# Redesigning a minibinder for a YbjN domain-containing protein

The target is a YbjN domain-containing protein from unclassified Desulfosporosinus.

Target sequence: MTGGRIYQVQEILDHEGWNYERKDNDILLVASFRTKKWKMVISCEGERRVCCFSVFPWACSEDKLIGIWEALNELNLAQRIGCFMINTADRRVVYRCGIHILDEYTSYEYIKEVLLSSVALVNANWDKVYSVIYGAG

Starting binder: DSSKSFSELFIEAYSALVILEQNGSDDDRAAFREALRGFKNKKLSPSQIRFLSRLFGDDFIRMLNR

The predicted pose of the binder on its target:
Amino acid sequence: MTGGRIYQVQEILDHEGWNYERKDNDILLVASFRTKKWKMVISCEGERRVCCFSVFPWACSEDKLIGIWEALNELNLAQRIGCFMINTADRRVVYRCGIHILDEYTSYEYIKEVLLSSVALVNANWDKVYSVIYGAG
Amino acid sequence: DSSKSFSELFIEAYSALVILEQNGSDDDRAAFREALRGFKNKKLSPSQIRFLSRLFGDDFIRMLNR
Repeated sequence: MTGGRIYQVQEILDHEGWNYERKDNDILLVASFRTKKWKMVISCEGERRVCCFSVFPWACSEDKLIGIWEALNELNLAQRIGCFMINTADRRVVYRCGIHILDEYTSYEYIKEVLLSSVALVNANWDKVYSVIYGAG
Repeated sequence: DSSKSFSELFIEAYSALVILEQNGSDDDRAAFREALRGFKNKKLSPSQIRFLSRLFGDDFIRMLNR
């Protein structure tokens, strides 16, 4: 039943009133909180994994990648869950957080929690990521 | 404001917790505690109370017991 997790994601997003597009096992949306907007991809791999990717809306120049990697390592040392990374194809910072779903009775709540905590993590680290991209990194 | 959704309250409290865990200042703890007070007048299921108590710890439990 590989489709069960993605249907739960759709149900959560429908309940929250968030617009999204589904492509296969991925959900694509523009997430927002207060004045912040960013692209989010929610990927359902098999029945037991849900992974949330939040793409910050800033790209670094190619010649800054090595310095950015060092700065992201420092940012990640402060994180308790998930990680910040940079996609070298588009040079944008991505926050990734995923969970394994082990209990069918609580899967909806756990999926909702990873989605909301990803929004919170992006919100809390917004200025730090901006500084990593544009600061003396 | 009691009109905020559960999801909005959760995002605010979790954001404040992340900042508190990174910096640890008295102002950050005060902001976290203030965000938690938003749940005071929210109807929460027993499972939501258990989850939020485990996630947010003693500050949430104390907020509920006032």

All structures and binding outcomes here are computed predictions, untested by experiment.

## Round 1: Q48R

Q48R leaves predicted binding to the target about unchanged, so it is not kept. Q48, in binder helix 3, has no steady target contact. Arginine brings a positive charge near the target's similarly charged K112, at no apparent cost.

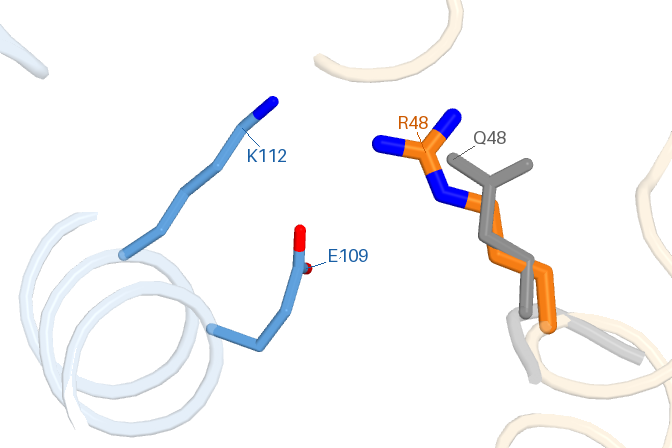
Q48R near target E109 and K112, with the old side chain in gray, the new one in orange and target residues in blue. Only one of the repeated predictions is pictured each time, with dashes for its possible hydrogen bonds; the description keeps to bonds found in a majority of the models.

## Round 2: V18A

What V18A does to modelled binding is leave it roughly as is. Valine in binder helix 1 rests against target L121 and A124, which the smaller alanine only grazes. That packing seems dispensable, though V18 stays.

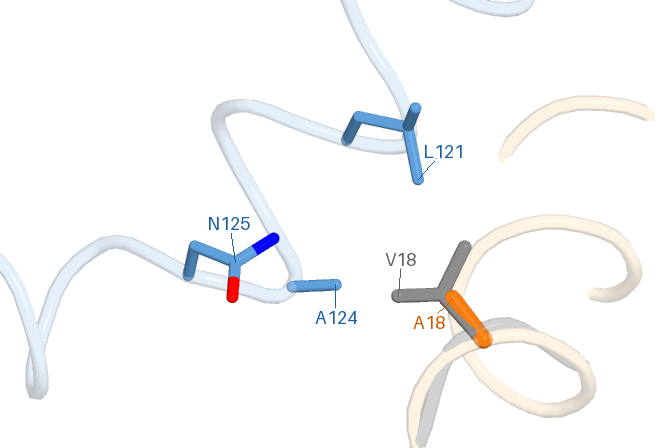
V18A with target L121, A124 and N125.

## Round 3: S15D, I19M and Q22M

The predicted affinity with S15D, I19M and Q22M falls far below that of the starting design. In the original helix 1, S15 hydrogen-bonds to target N123 and the A120 backbone, I19 leans on A124, and Q22 hydrogen-bonds to N125 and K128. The variant cannot be placed reliably and is dropped. Aspartate may be a poor stand-in for serine's hydrogen-bond-donating hydroxyl, but no substitution can be blamed alone.

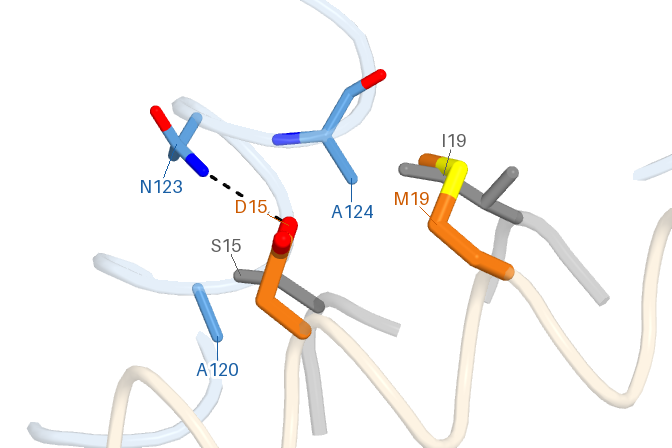
S15D and I19M with target A120, N123 and A124.

## Round 4: Q22E

Per the model, binding after Q22E moves downward from the starting design. Glutamate trades the hydrogen bonds to target N125 and K128 for a salt bridge with K128. Glutamine's amide, which both donates and accepts hydrogen bonds, may suit this polar spot better. Q22 stays.

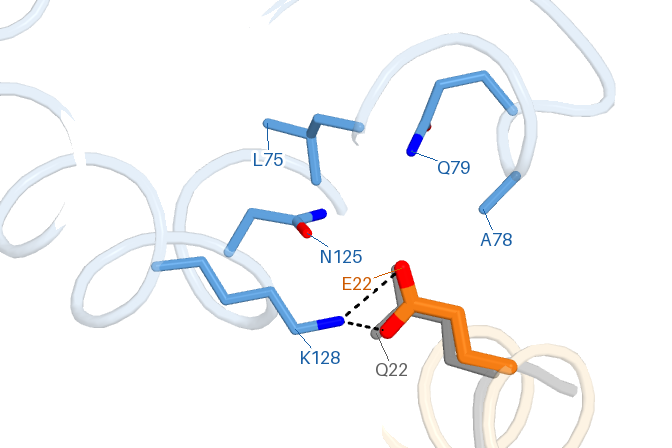
Q22E with target L75, A78, Q79, N125 and K128.

## Round 5: F6M, E8D and F10L

With F6M, E8D and F10L, predicted binding goes down sharply. In the starting helix 1, F10 sits against target L116, while F6 and E8 just brush target K112 and F33, respectively. The variant has no dependable bound structure and is discarded. Losing the F10 ring is a plausible cause, though it is not tested separately.

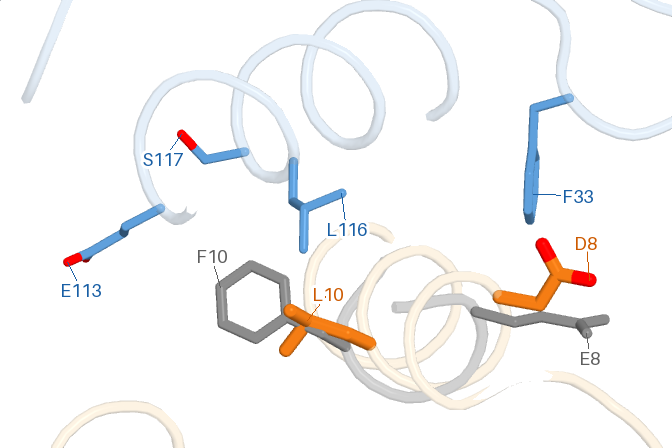
F10L and E8D with target F33, E113, L116 and S117.

## Round 6: Q22T

Q22T weakens predicted binding and is set aside. Threonine only skims target A78 and K128, and the hydrogen bonds to N125 and K128 disappear. It is polar, but probably too short to reach glutamine's partners.

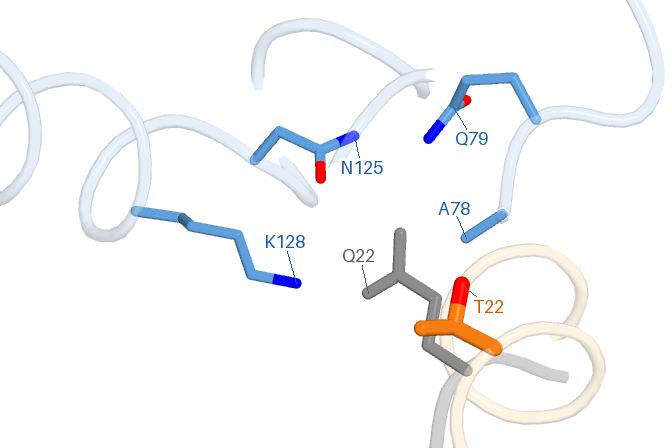
Q22T with target A78, Q79, N125 and K128.

## Round 7: I11L

What I11L does to computed binding is weaken it greatly. I11, in binder helix 1, nestles among target F33, L116, V119 and A120; with leucine, the binder's placement becomes uncertain. The side chains are equal in size but branch differently, suggesting that this hydrophobic patch is selective about shape. I11 stays.

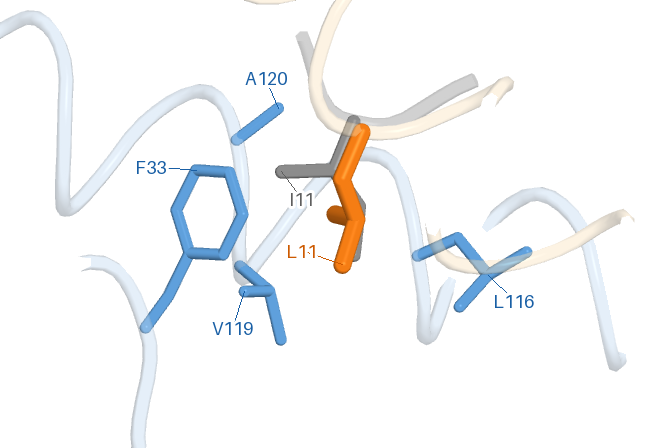
I11L with target F33, L116, V119 and A120.

## Round 8: E8V, S15T and Q22Y

The expected affinity with E8V, S15T and Q22Y trails that of the starting design, so none is kept. V8 loses a faint contact with target F33. T15 retains the hydrogen bond to target N123 and touches A124, but gives up the bond to the A120 backbone. Y22 lies against target A78, N125 and K128 and hydrogen-bonds to Q79 and N125. The lost backbone bond might outweigh these additions, but the effects cannot be separated.

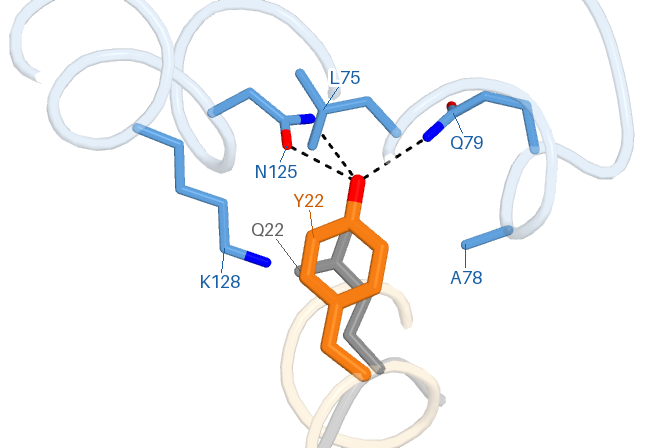
Q22Y with target L75, A78, Q79, N125 and K128.

## Round 9: Y14L

Per the model, binding after Y14L moves neither clearly up nor down. Leucine in helix 1 covers target S117, A120 and L121 just as tyrosine does, so the aromatic ring seems optional. Y14 remains.

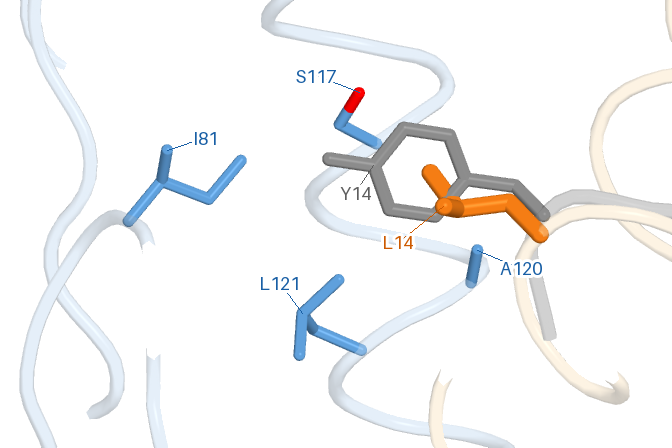
Y14L with target I81, S117, A120 and L121.

## Round 10: F51M

With F51M, predicted binding goes up, making this the best design so far. Phenylalanine in binder helix 3 presses against target E113, while methionine hardly reaches it. A flexible chain may be easier to accommodate beside an acidic surface than a rigid ring, though the contacts alone do not explain the gain.

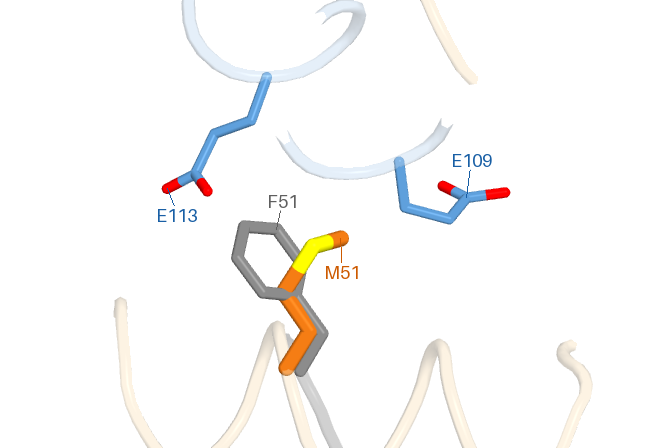
F51M with target E109 and E113.

## Round 11: E21D

E21D leaves modelled binding essentially unchanged and is not adopted. Either acid at this helix 1 position lies against target R80 and forms a salt bridge with it, so the shorter chain appears to do the same job.

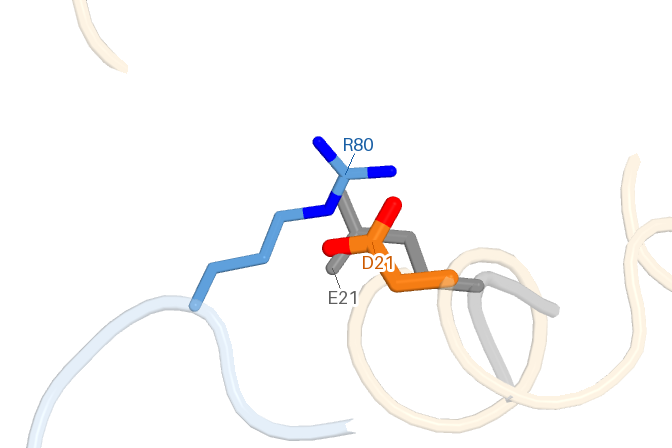
E21D with target R80.

## Round 12: E21R

What E21R does to predicted binding is strengthen it, and it joins F51M in the best design so far. Local chemistry does not explain this: arginine still rests against target R80, but like charges replace the salt bridge.

Elsewhere, binder F6 gains packing with target K112, and binder R50 and M51 engage target E109 through a salt bridge and packing, respectively. Binder I11 loses contact with target L116. A small shift of the whole binder may account for the benefit.

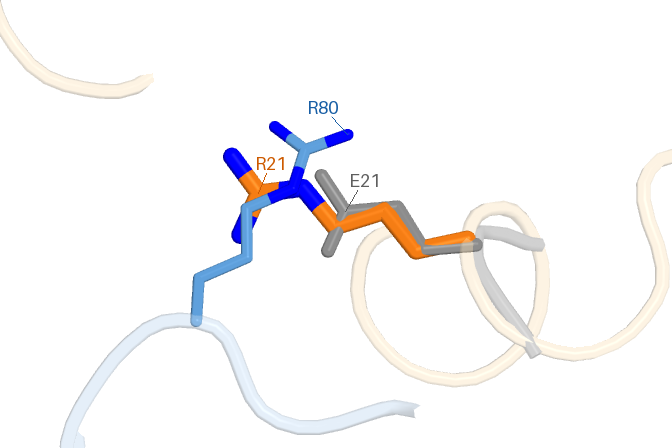
E21R with target R80.

## Round 13: F6Q

The computed affinity with F6Q trails that of the best design so far, so F6 stays. This helix 1 ring lies against target K112, whereas glutamine finds no lasting partner. Binder I11 regains target L116, but R50 and R54 lose their salt bridges to target E109, and M51 leaves target K112. The cost may therefore come partly from loosening helix 3.

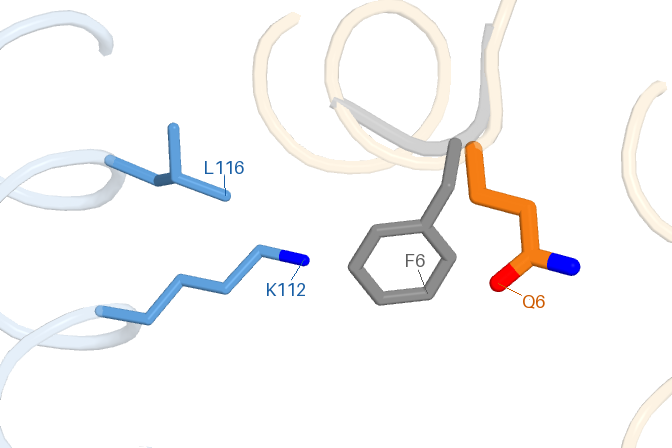
F6Q with target K112 and L116.

## Round 14: L55Q

Per the model, binding after L55Q holds about level, and L55 is retained. In helix 3, packing against target E113 becomes a hydrogen bond to it. Binder S47 gains a hydrogen bond to target E109 and I11 recovers target L116, while F6 and F10 lose target K112 and S117, respectively. These changes seem to cancel.

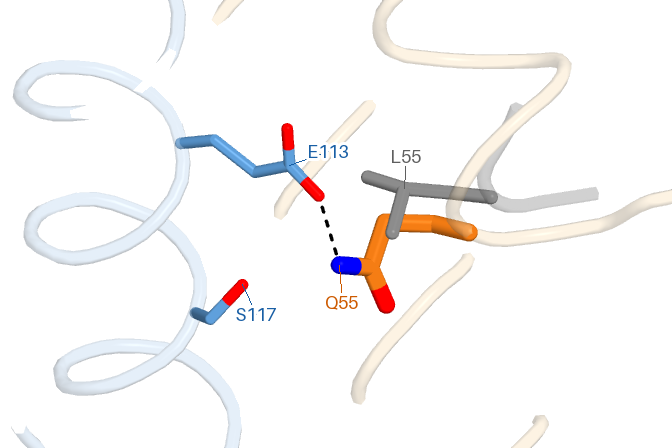
L55Q with target E113 and S117.

## Round 15: Y14L

With Y14L, now alongside F51M and E21R, predicted binding more or less stays put. Leucine again preserves the packing with target S117, A120 and L121. Binder F6 slips off target K112 and F10 off target S117 without evident penalty. The substitution is not carried forward.

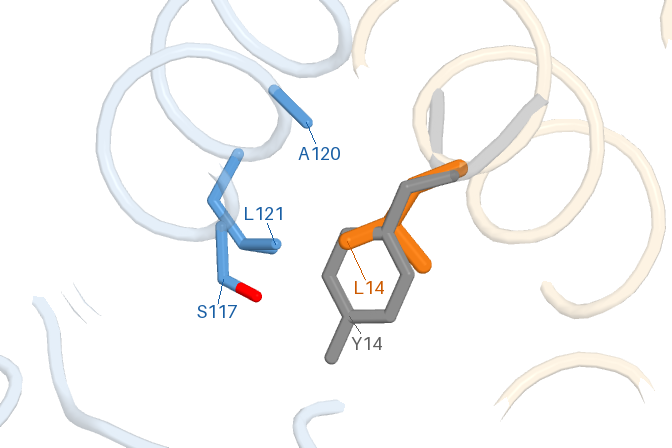
Y14L with target S117, A120 and L121.

## Round 16: K4M, V18T and R37E

K4M, V18T and R37E together strengthen predicted binding, and all enter the best design so far. K4, in a binder loop, holds a positive charge near target R34; neutral methionine merely brushes that residue. T18 keeps valine's contacts with target L121 and A124, and position 37 in helix 2 has no steady target partner either way.

Binder E12 replaces E8 against target F33, while F6 and M51 lose their packing with target K112. Relief of repulsion near R34 is a reasonable explanation, but no variant isolates it.

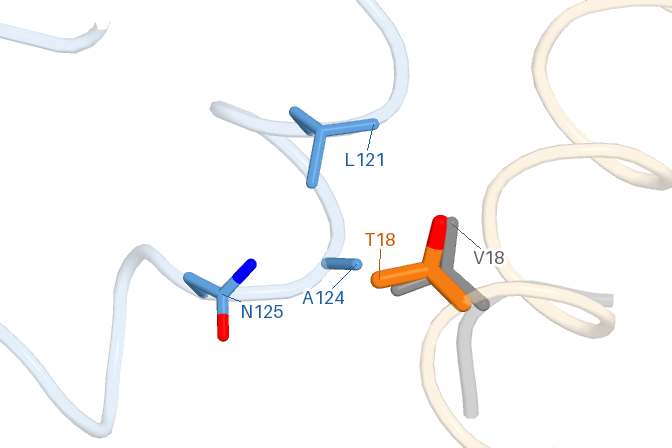
V18T with target L121, A124 and N125.

## Round 17: S47A

What S47A does to modelled binding is leave it much as is. Serine in helix 3 only grazes target E109, and alanine makes no persistent contact, so there is probably little to lose. S47 stays.

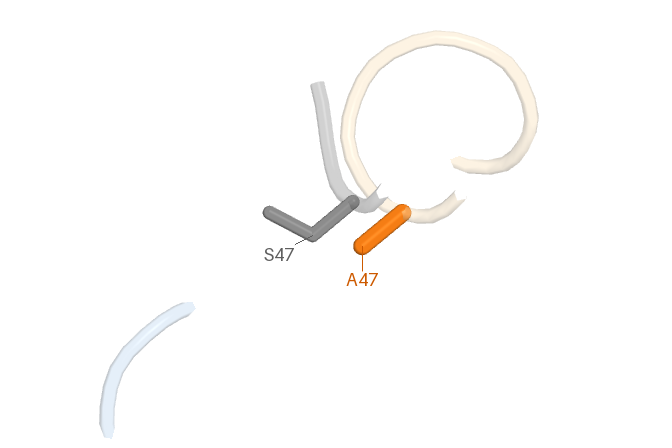
S47A, with no target residue close enough to be drawn.

## Round 18: S7T, Y14M and R21N

The predicted affinity with S7T, Y14M and R21N trails that of the best design so far, and these helix 1 substitutions are dropped. T7 keeps serine's hydrogen bond to target E16 and contact with L116, adding packing against E16. M14 holds target A120 but loses S117 and L121. N21 hydrogen-bonds to target R80 instead of lying against it.

Binder F10 also loses target S117. Thinner coverage around S117 and L121 may be responsible, although the individual effects are unresolved.

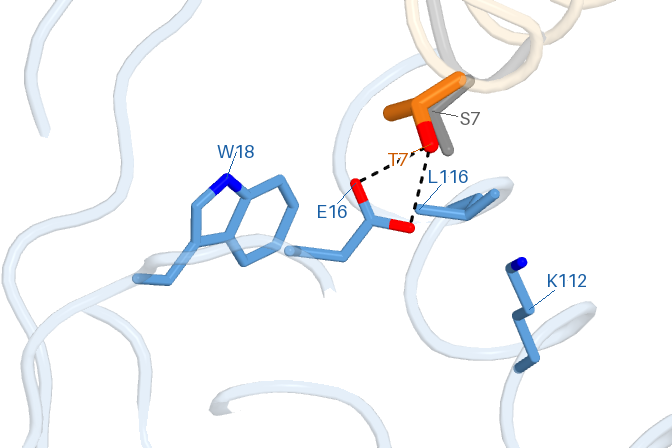
S7T with target E16, W18, K112 and L116.

## Round 19: D27A

Per the model, binding after D27A barely moves, and D27 stays. Neither side chain at this helix 2 position steadily contacts the target. A new backbone hydrogen bond between binder M51 and target E109 brings no clear advantage.

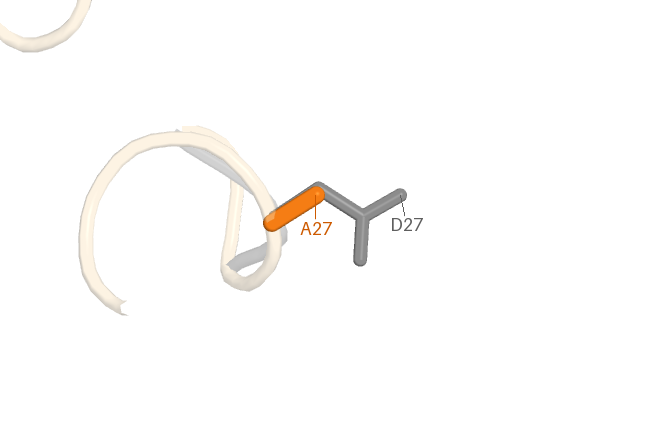
D27A, with no target residue near enough to show.

## The final design

The overall best design comes from round 16 and carries K4M, V18T, E21R, R37E and F51M. Its predicted binding is far better than the starting design's, and its interface is modelled with confidence.

Final binder: DSSMSFSELFIEAYSALTILRQNGSDDDRAAFREALEGFKNKKLSPSQIRMLSRLFGDDFIRMLNR

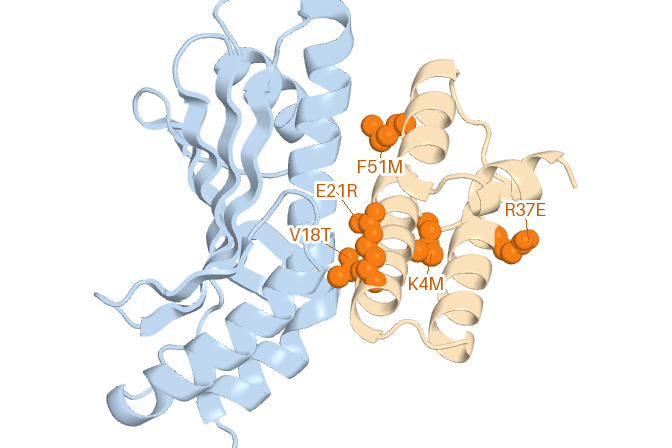
The final complex, with the target in pale blue, the binder in pale orange and side chains that differ from the start as orange spheres.

## What this target wants from a binder

The predictions favor a binder whose helix 1 lays F10, I11, Y14, T18 and I19 along the largely hydrophobic target surface from L116 to A124. Isoleucine at position 11, which also reaches target F33, is the clearest preference: even leucine is very costly. Position 14 accepts tyrosine or leucine, and position 18 tolerates small side chains.

Polar contacts surround this core. Binder S7 hydrogen-bonds to target E16, S15 to target N123 and the A120 backbone, and Q22 to target N125, while binder E8 and E12 pair with target R34. In helix 3, R50 and R54 complement the acidic patch of target E109 and E113, and methionine is favored over phenylalanine at position 51. A neutral residue at binder position 4 may also help, though that evidence comes from a combined change.

The predictions argue against glutamate or threonine at binder position 22 and glutamine at position 6. They also suggest caution with F10 and S15, which change only in combinations that fare worse. Charge pairing alone is a poor guide: a new salt bridge at position 22 accompanies weaker predicted binding, while arginine at position 21 is favored despite giving one up.